The nanobody covered a mixed surface on an ABM domain-containing protein from Dermatophilaceae: a helical patch offering hydrophobic side chains, and a neighbouring loop and strand offering charges and exposed backbone. All structures and binding effects described here were predicted computationally; none was measured.

Target sequence, possibly a single domain of the protein: MTSFYAEFTAAAGREDDCARLVADYTQATRAEEGCVVFEPYVERDRPRRYFIYEVYEDDQAFADHVASPHGVQFNEQLGDVIEEDASRLKFLDRPPLND

Starting nanobody: QVQLQESGGGLVQAGGSLRLSCAASERLDVRYFTGWFRQAPGREREFLAQISSLPGLTYYAESVKDRTTISRDNAKNTVYLEMNNLNADDTGIYFCAAGNSVGARKAESYDYWGQGTQVTVSS

Numbering is sequential along each chain, not by an antibody scheme. Replacements were made in the binder, and each variant was built on and compared with the current lead, initially the starting nanobody.

## Variant 1: S101A

Ser101 in CDR3 hydrogen-bonded to the backbone of target Ser87. The S101A replacement was predicted to compromise affinity and was dropped. Alanine only grazed target Ala86, Ser87 and Arg88. Losing the hydroxyl probably cost more, in this setting, than the binder recovered through new hydrogen bonds from Asn100 and Ser109.

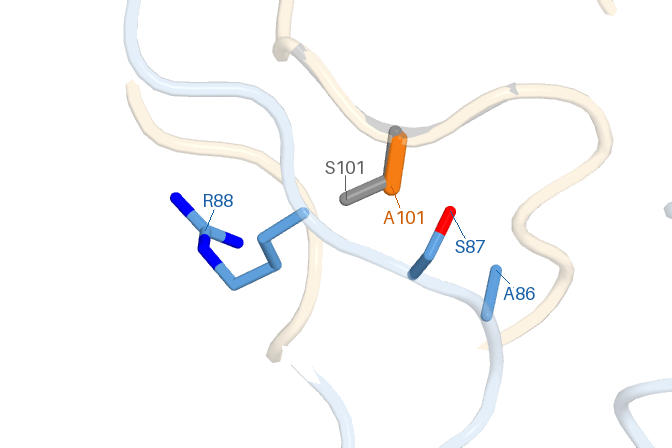
S101A beside target Ala86, Ser87 and Arg88, with the old side chain gray, the new one orange and target residues blue. In every panel, a dashed line is a polar contact in that particular model; a bond that most other predictions lack is treated as absent in the text.

## Variant 2: L54I, R105D, D111E

Binder Leu54 rested on target Ala63, the Arg105 backbone bonded to target Asp85, and Asp111 formed a salt bridge with target Arg88. With L54I, R105D and D111E, predicted binding diminished, and the set was discarded. Ile54 kept its contact, but Asp105 put a negative charge near target Asp85 and Glu111 lost the salt bridge. Either could have contributed, as could the lost backbone pairing of binder Asn100 with target Leu89.

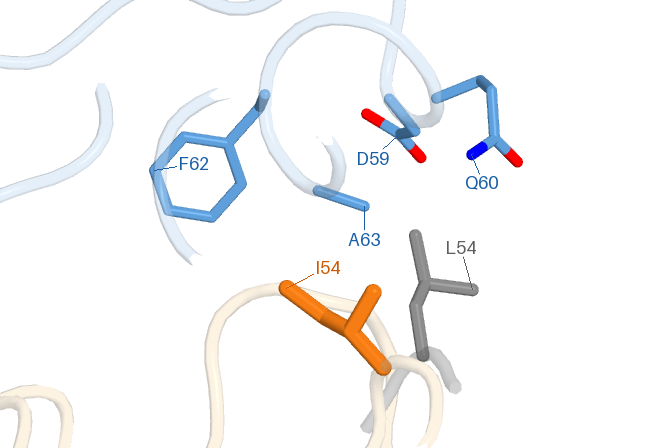
L54I with target Asp59, Gln60, Phe62 and Ala63.

## Variant 3: S52T

Ser52 in CDR2 had no stable contact with the target. The S52T variant was predicted to perform worse than the current lead and was not kept. Threonine made no stable contact either, but binder Phe33 lost target Val66, suggesting that the added methyl group disturbed nearby packing.

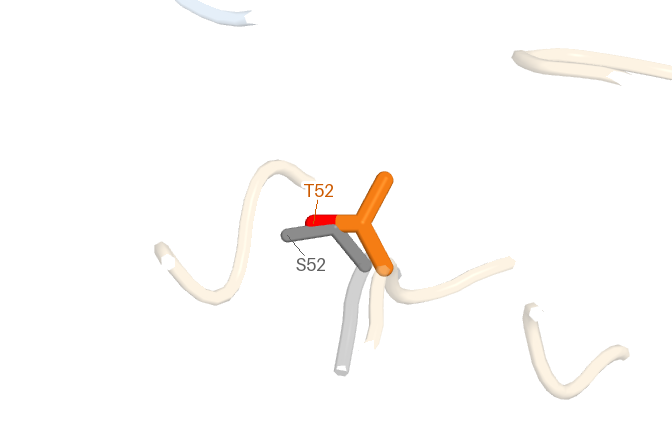
S52T, with no target residue near enough to show.

## Variant 4: R31V

Arg31 in CDR1 lay against target Phe91. The computed effect of R31V on binding was a reduction, so arginine stayed. Valine made no lasting contact, and the binder shifted: Tyr32 took over target Phe91, while Val30 and Phe33 lost their helical partners. Arginine's long side chain may have helped hold the original orientation.

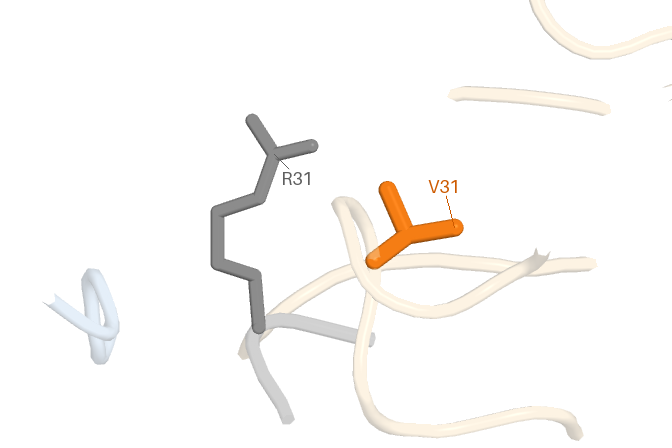
R31V, with the old binder overlaid on the new pose and no target residue near enough to show.

## Variant 5: V102F

Val102 in CDR3 sat against target Val66 and Asn75. V102F severely compromised predicted affinity and was rejected. Phenylalanine touched the same residues, but binder Val30 and Phe33 changed partners and Ser101 lost its bond to target Ser87. The ring was probably too bulky for this site.

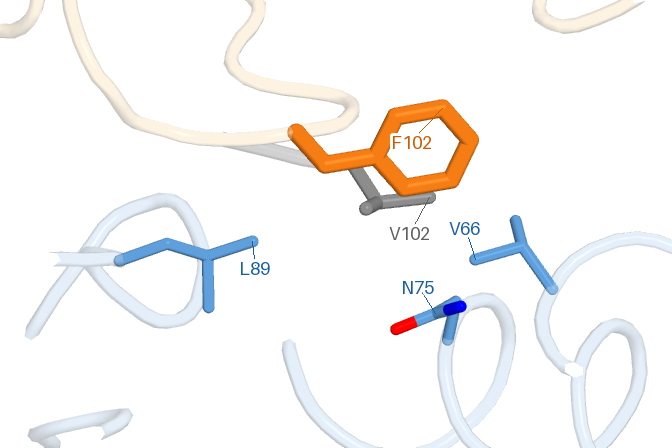
V102F with target Val66, Asn75 and Leu89.

## Variant 6: F33Y

Phe33 in CDR1 contacted target Val66. With F33Y, modelled binding diminished, leaving the current lead in place. Tyrosine only brushed target Phe62 and Val66, and binder Asn100 lost its backbone pairing with target Leu89. The added hydroxyl apparently fitted this hydrophobic patch poorly.

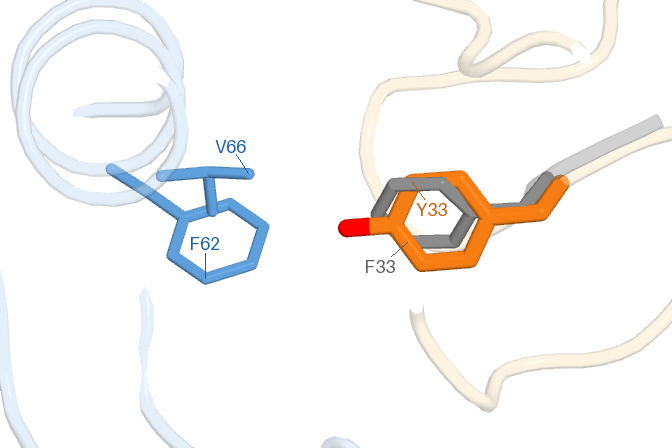
F33Y with target Phe62 and Val66.

## Variant 7: E108Q

Glu108 in CDR3 made marginal contact with target Arg88. The E108Q variant was predicted to perform on par with the current lead and was not adopted. Glutamine had no stable partner, and the charge it removed seemed to have contributed little.

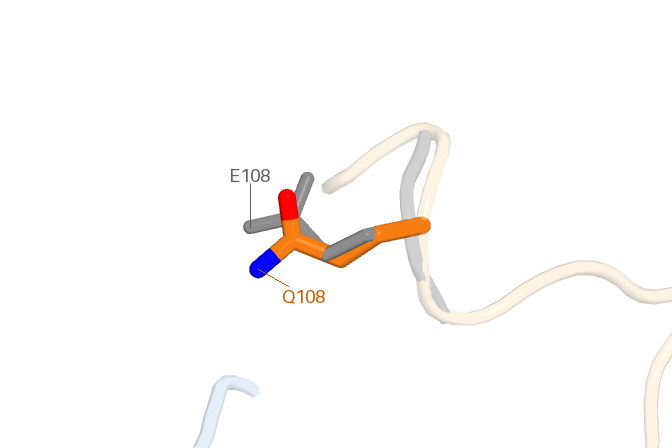
E108Q, with no target residue near enough to show.

## Variant 8: N100Q

Asn100 in CDR3 lay against target Leu89 and shared a backbone-to-backbone hydrogen bond with it. The predicted effect of N100Q was an improvement, and this variant became the current lead. Glutamine kept the hydrogen bond but not the packing, while binder Phe33 and Val102 lost target Val66. These contacts did not explain the gain.

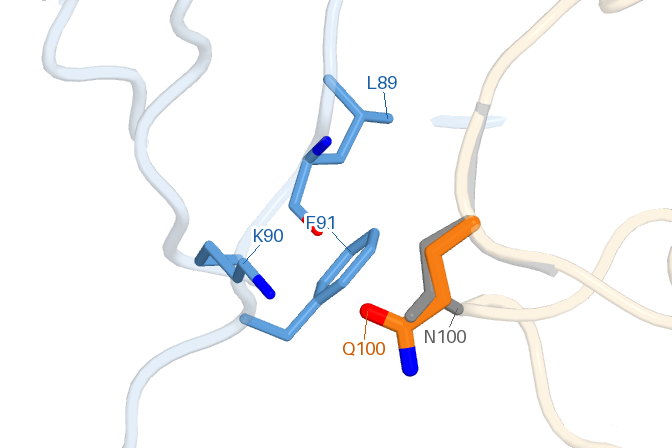
N100Q with target Leu89, Lys90 and Phe91.

## Variant 9: L57V

Leu57 in CDR2 covered target Val66 and Ala67. L57V was predicted to boost affinity and was carried forward. Valine retained target Val66, binder Phe33 regained it, and binder Tyr59 reached target Glu76. The shorter side chain may have let its neighbours settle closer to the helical surface.

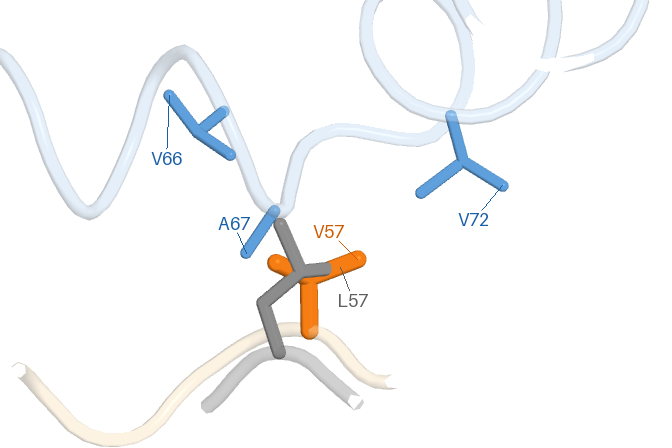
L57V with target Val66, Ala67 and Val72.

## Variant 10: S101N

Binder Ser101 still bonded to the backbone of target Ser87. With S101N, predicted binding diminished, and serine was retained. Asparagine kept that bond and also contacted and hydrogen-bonded to target Arg88. The richer contacts did not account for the decline, though the larger side chain may have been harder to accommodate.

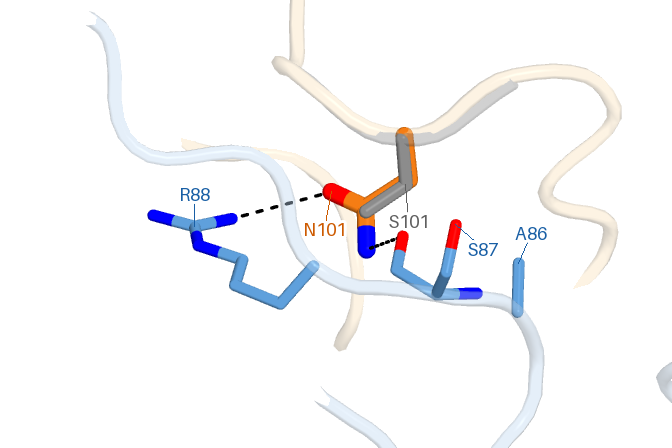
S101N with target Ala86, Ser87 and Arg88.

## Variant 11: K106R

Lys106 in CDR3 lay against target Asp85 and bonded to it through its own backbone. The K106R variant was expected to bind about as well as the current lead, which was kept. Arginine reproduced these interactions, consistent with either long, positive side chain suiting this acidic loop.

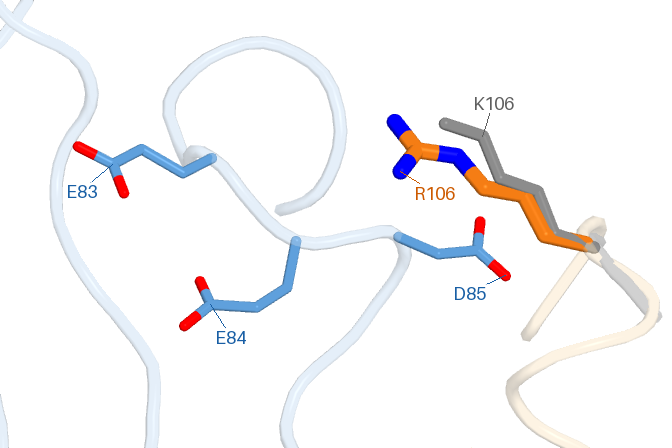
K106R with target Glu83, Glu84 and Asp85.

## Variant 12: S101G, R105I, S109K

Binder Ser101 bonded to target Ser87, while Ser109 and the Arg105 backbone bonded to target Asp85. The predicted effect of S101G, R105I and S109K together was a large reduction in binding, and all were discarded. No reliable binding arrangement emerged, so new contacts could not be assessed. Removing both hydroxyls may have loosened CDR3's hold, but no single replacement could be blamed.

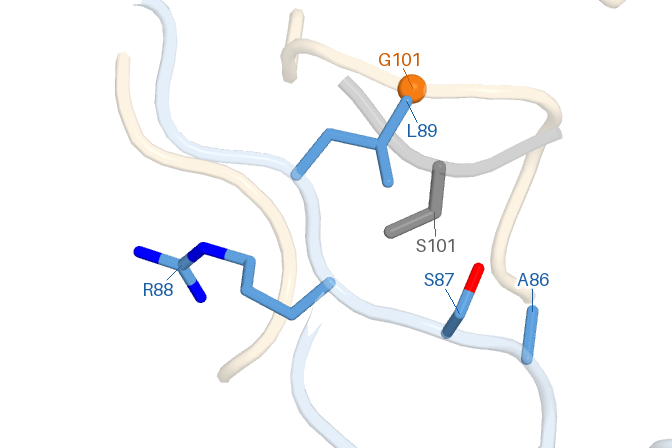
S101G with target Ala86, Ser87, Arg88 and Leu89.

## Variant 13: R105K

Binder Arg105 engaged target Asp85 through its backbone. R105K was predicted to spare affinity and was not taken up. Lysine preserved both the hydrogen bond and the positive charge, which probably explained the tolerance.

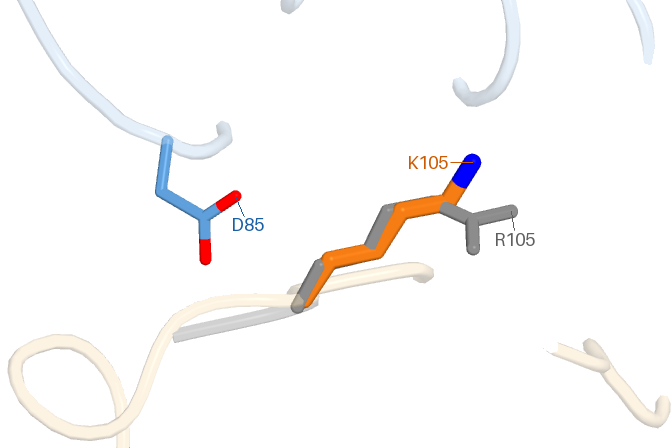
R105K with target Asp85.

## Variant 14: S101A, G103N, E108S

In CDR3, Ser101 bonded to target Ser87, whereas Gly103 and Glu108 had no stable partners. With S101A, G103N and E108S, predicted binding was enhanced, and the variant became the current lead. Asn103 lay against target Asn75 and hydrogen-bonded to its backbone, Ala101 made only glancing contact, and Ser108 remained free. Binder Ser109 gained a bond to target Arg88, while Asp111 lost its salt bridge. Because S101A alone had been unfavorable earlier, Asn103 was a plausible source of the gain, but it was never tested separately.

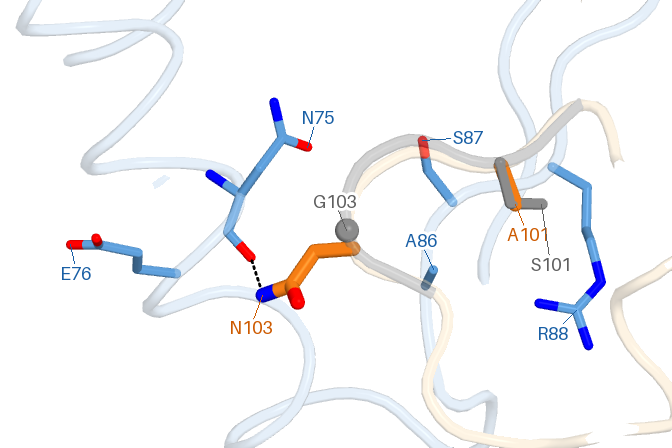
S101A and G103N with target Asn75, Glu76, Ala86, Ser87 and Arg88.

## Variant 15: L54Y

Leu54 in CDR2 rested on target Ala63. The L54Y variant performed comparably to the current lead in the predictions, and leucine stayed. Tyrosine also reached target Gln60, but binder Asn103 no longer nestled against target Asn75. The position seemed to have room for a ring without benefiting from one.

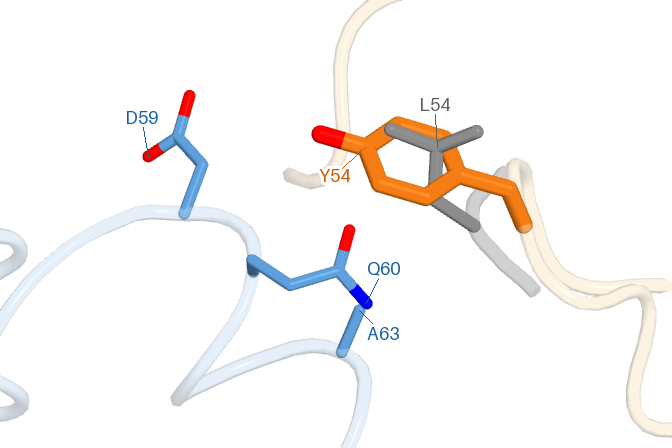
L54Y with target Asp59, Gln60 and Ala63.

## Variant 16: Y59K, A101N, R105K

Binder Tyr59 contacted target Glu76, Ala101 skimmed target Ala86 through Arg88, and the Arg105 backbone bonded to target Asp85. The computed effect of Y59K, A101N and R105K was a large reduction in binding, and the set was rejected. Lys59 formed a salt bridge with target Glu76, and Asn101 bonded to target Ser87 and Arg88. However, binder Ser109 lost its bond to Arg88, and Asn103 lost its packing on target Asn75. Since R105K alone had been neutral, the other replacements were likelier causes, though their shares remained unresolved.

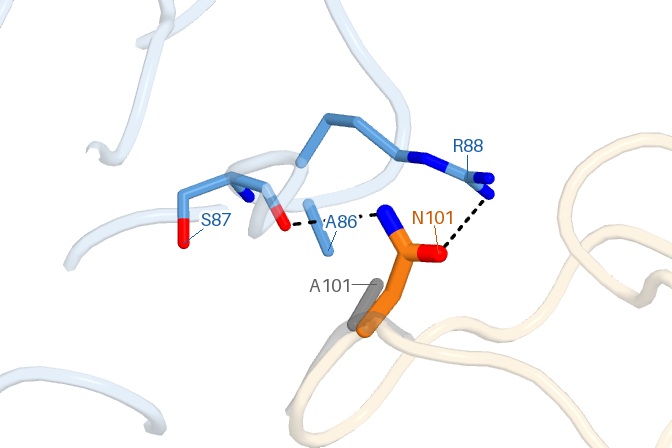
A101N with target Ala86, Ser87 and Arg88.

## The resulting design

Variant 14 was the best overall, carrying L57V, N100Q, S101A, G103N and E108S. It was predicted to bind far better than the starting nanobody, with a confidently modelled interface.

Final sequence: QVQLQESGGGLVQAGGSLRLSCAASERLDVRYFTGWFRQAPGREREFLAQISSLPGVTYYAESVKDRTTISRDNAKNTVYLEMNNLNADDTGIYFCAAGQAVNARKASSYDYWGQGTQVTVSS

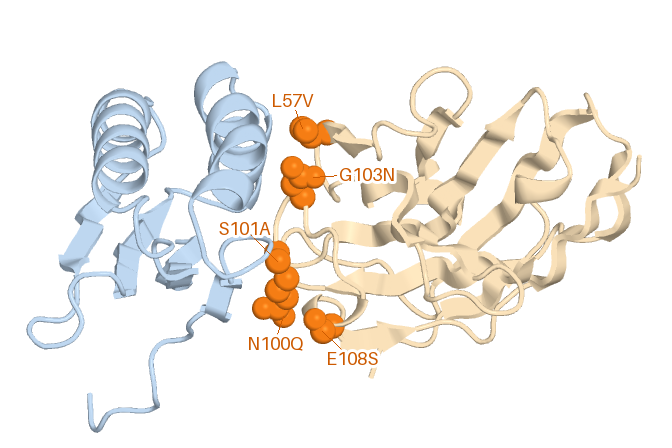
The final complex, with the target pale blue, the binder pale orange and side chains that differ from the start shown as orange spheres.

## What the predictions favored

On the target's helical patch around Phe62, Ala63, Val66 and Ala67, the predictions favored closely fitted hydrophobic side chains: binder Val30, Phe33, Leu54 and Val57. Binder Tyr59 met target Glu76, while Val102 and Asn103 met target Asn75, with the Asn103 amide bonding to its backbone.

Along the target's strand, they favored long Arg31 against Phe91 and glutamine at binder position 100, paired with the Leu89 backbone. Target Asp85 accepted hydrogen bonds from the backbones of binder positions 105 and 106, where arginine and lysine each served, and from Ser109, which also engaged target Arg88. Position 101 did best with serine, or with alanine alongside Asn103 and Ser108.

The predictions argued against a ring at binder position 102, an added hydroxyl at 33, threonine at 52, valine at 31 and asparagine at 101. Negative charge near target Asp85 was also suspect, although tested only in combination. New polar contacts did not by themselves ensure stronger predicted binding, and were best judged together with the packing around them.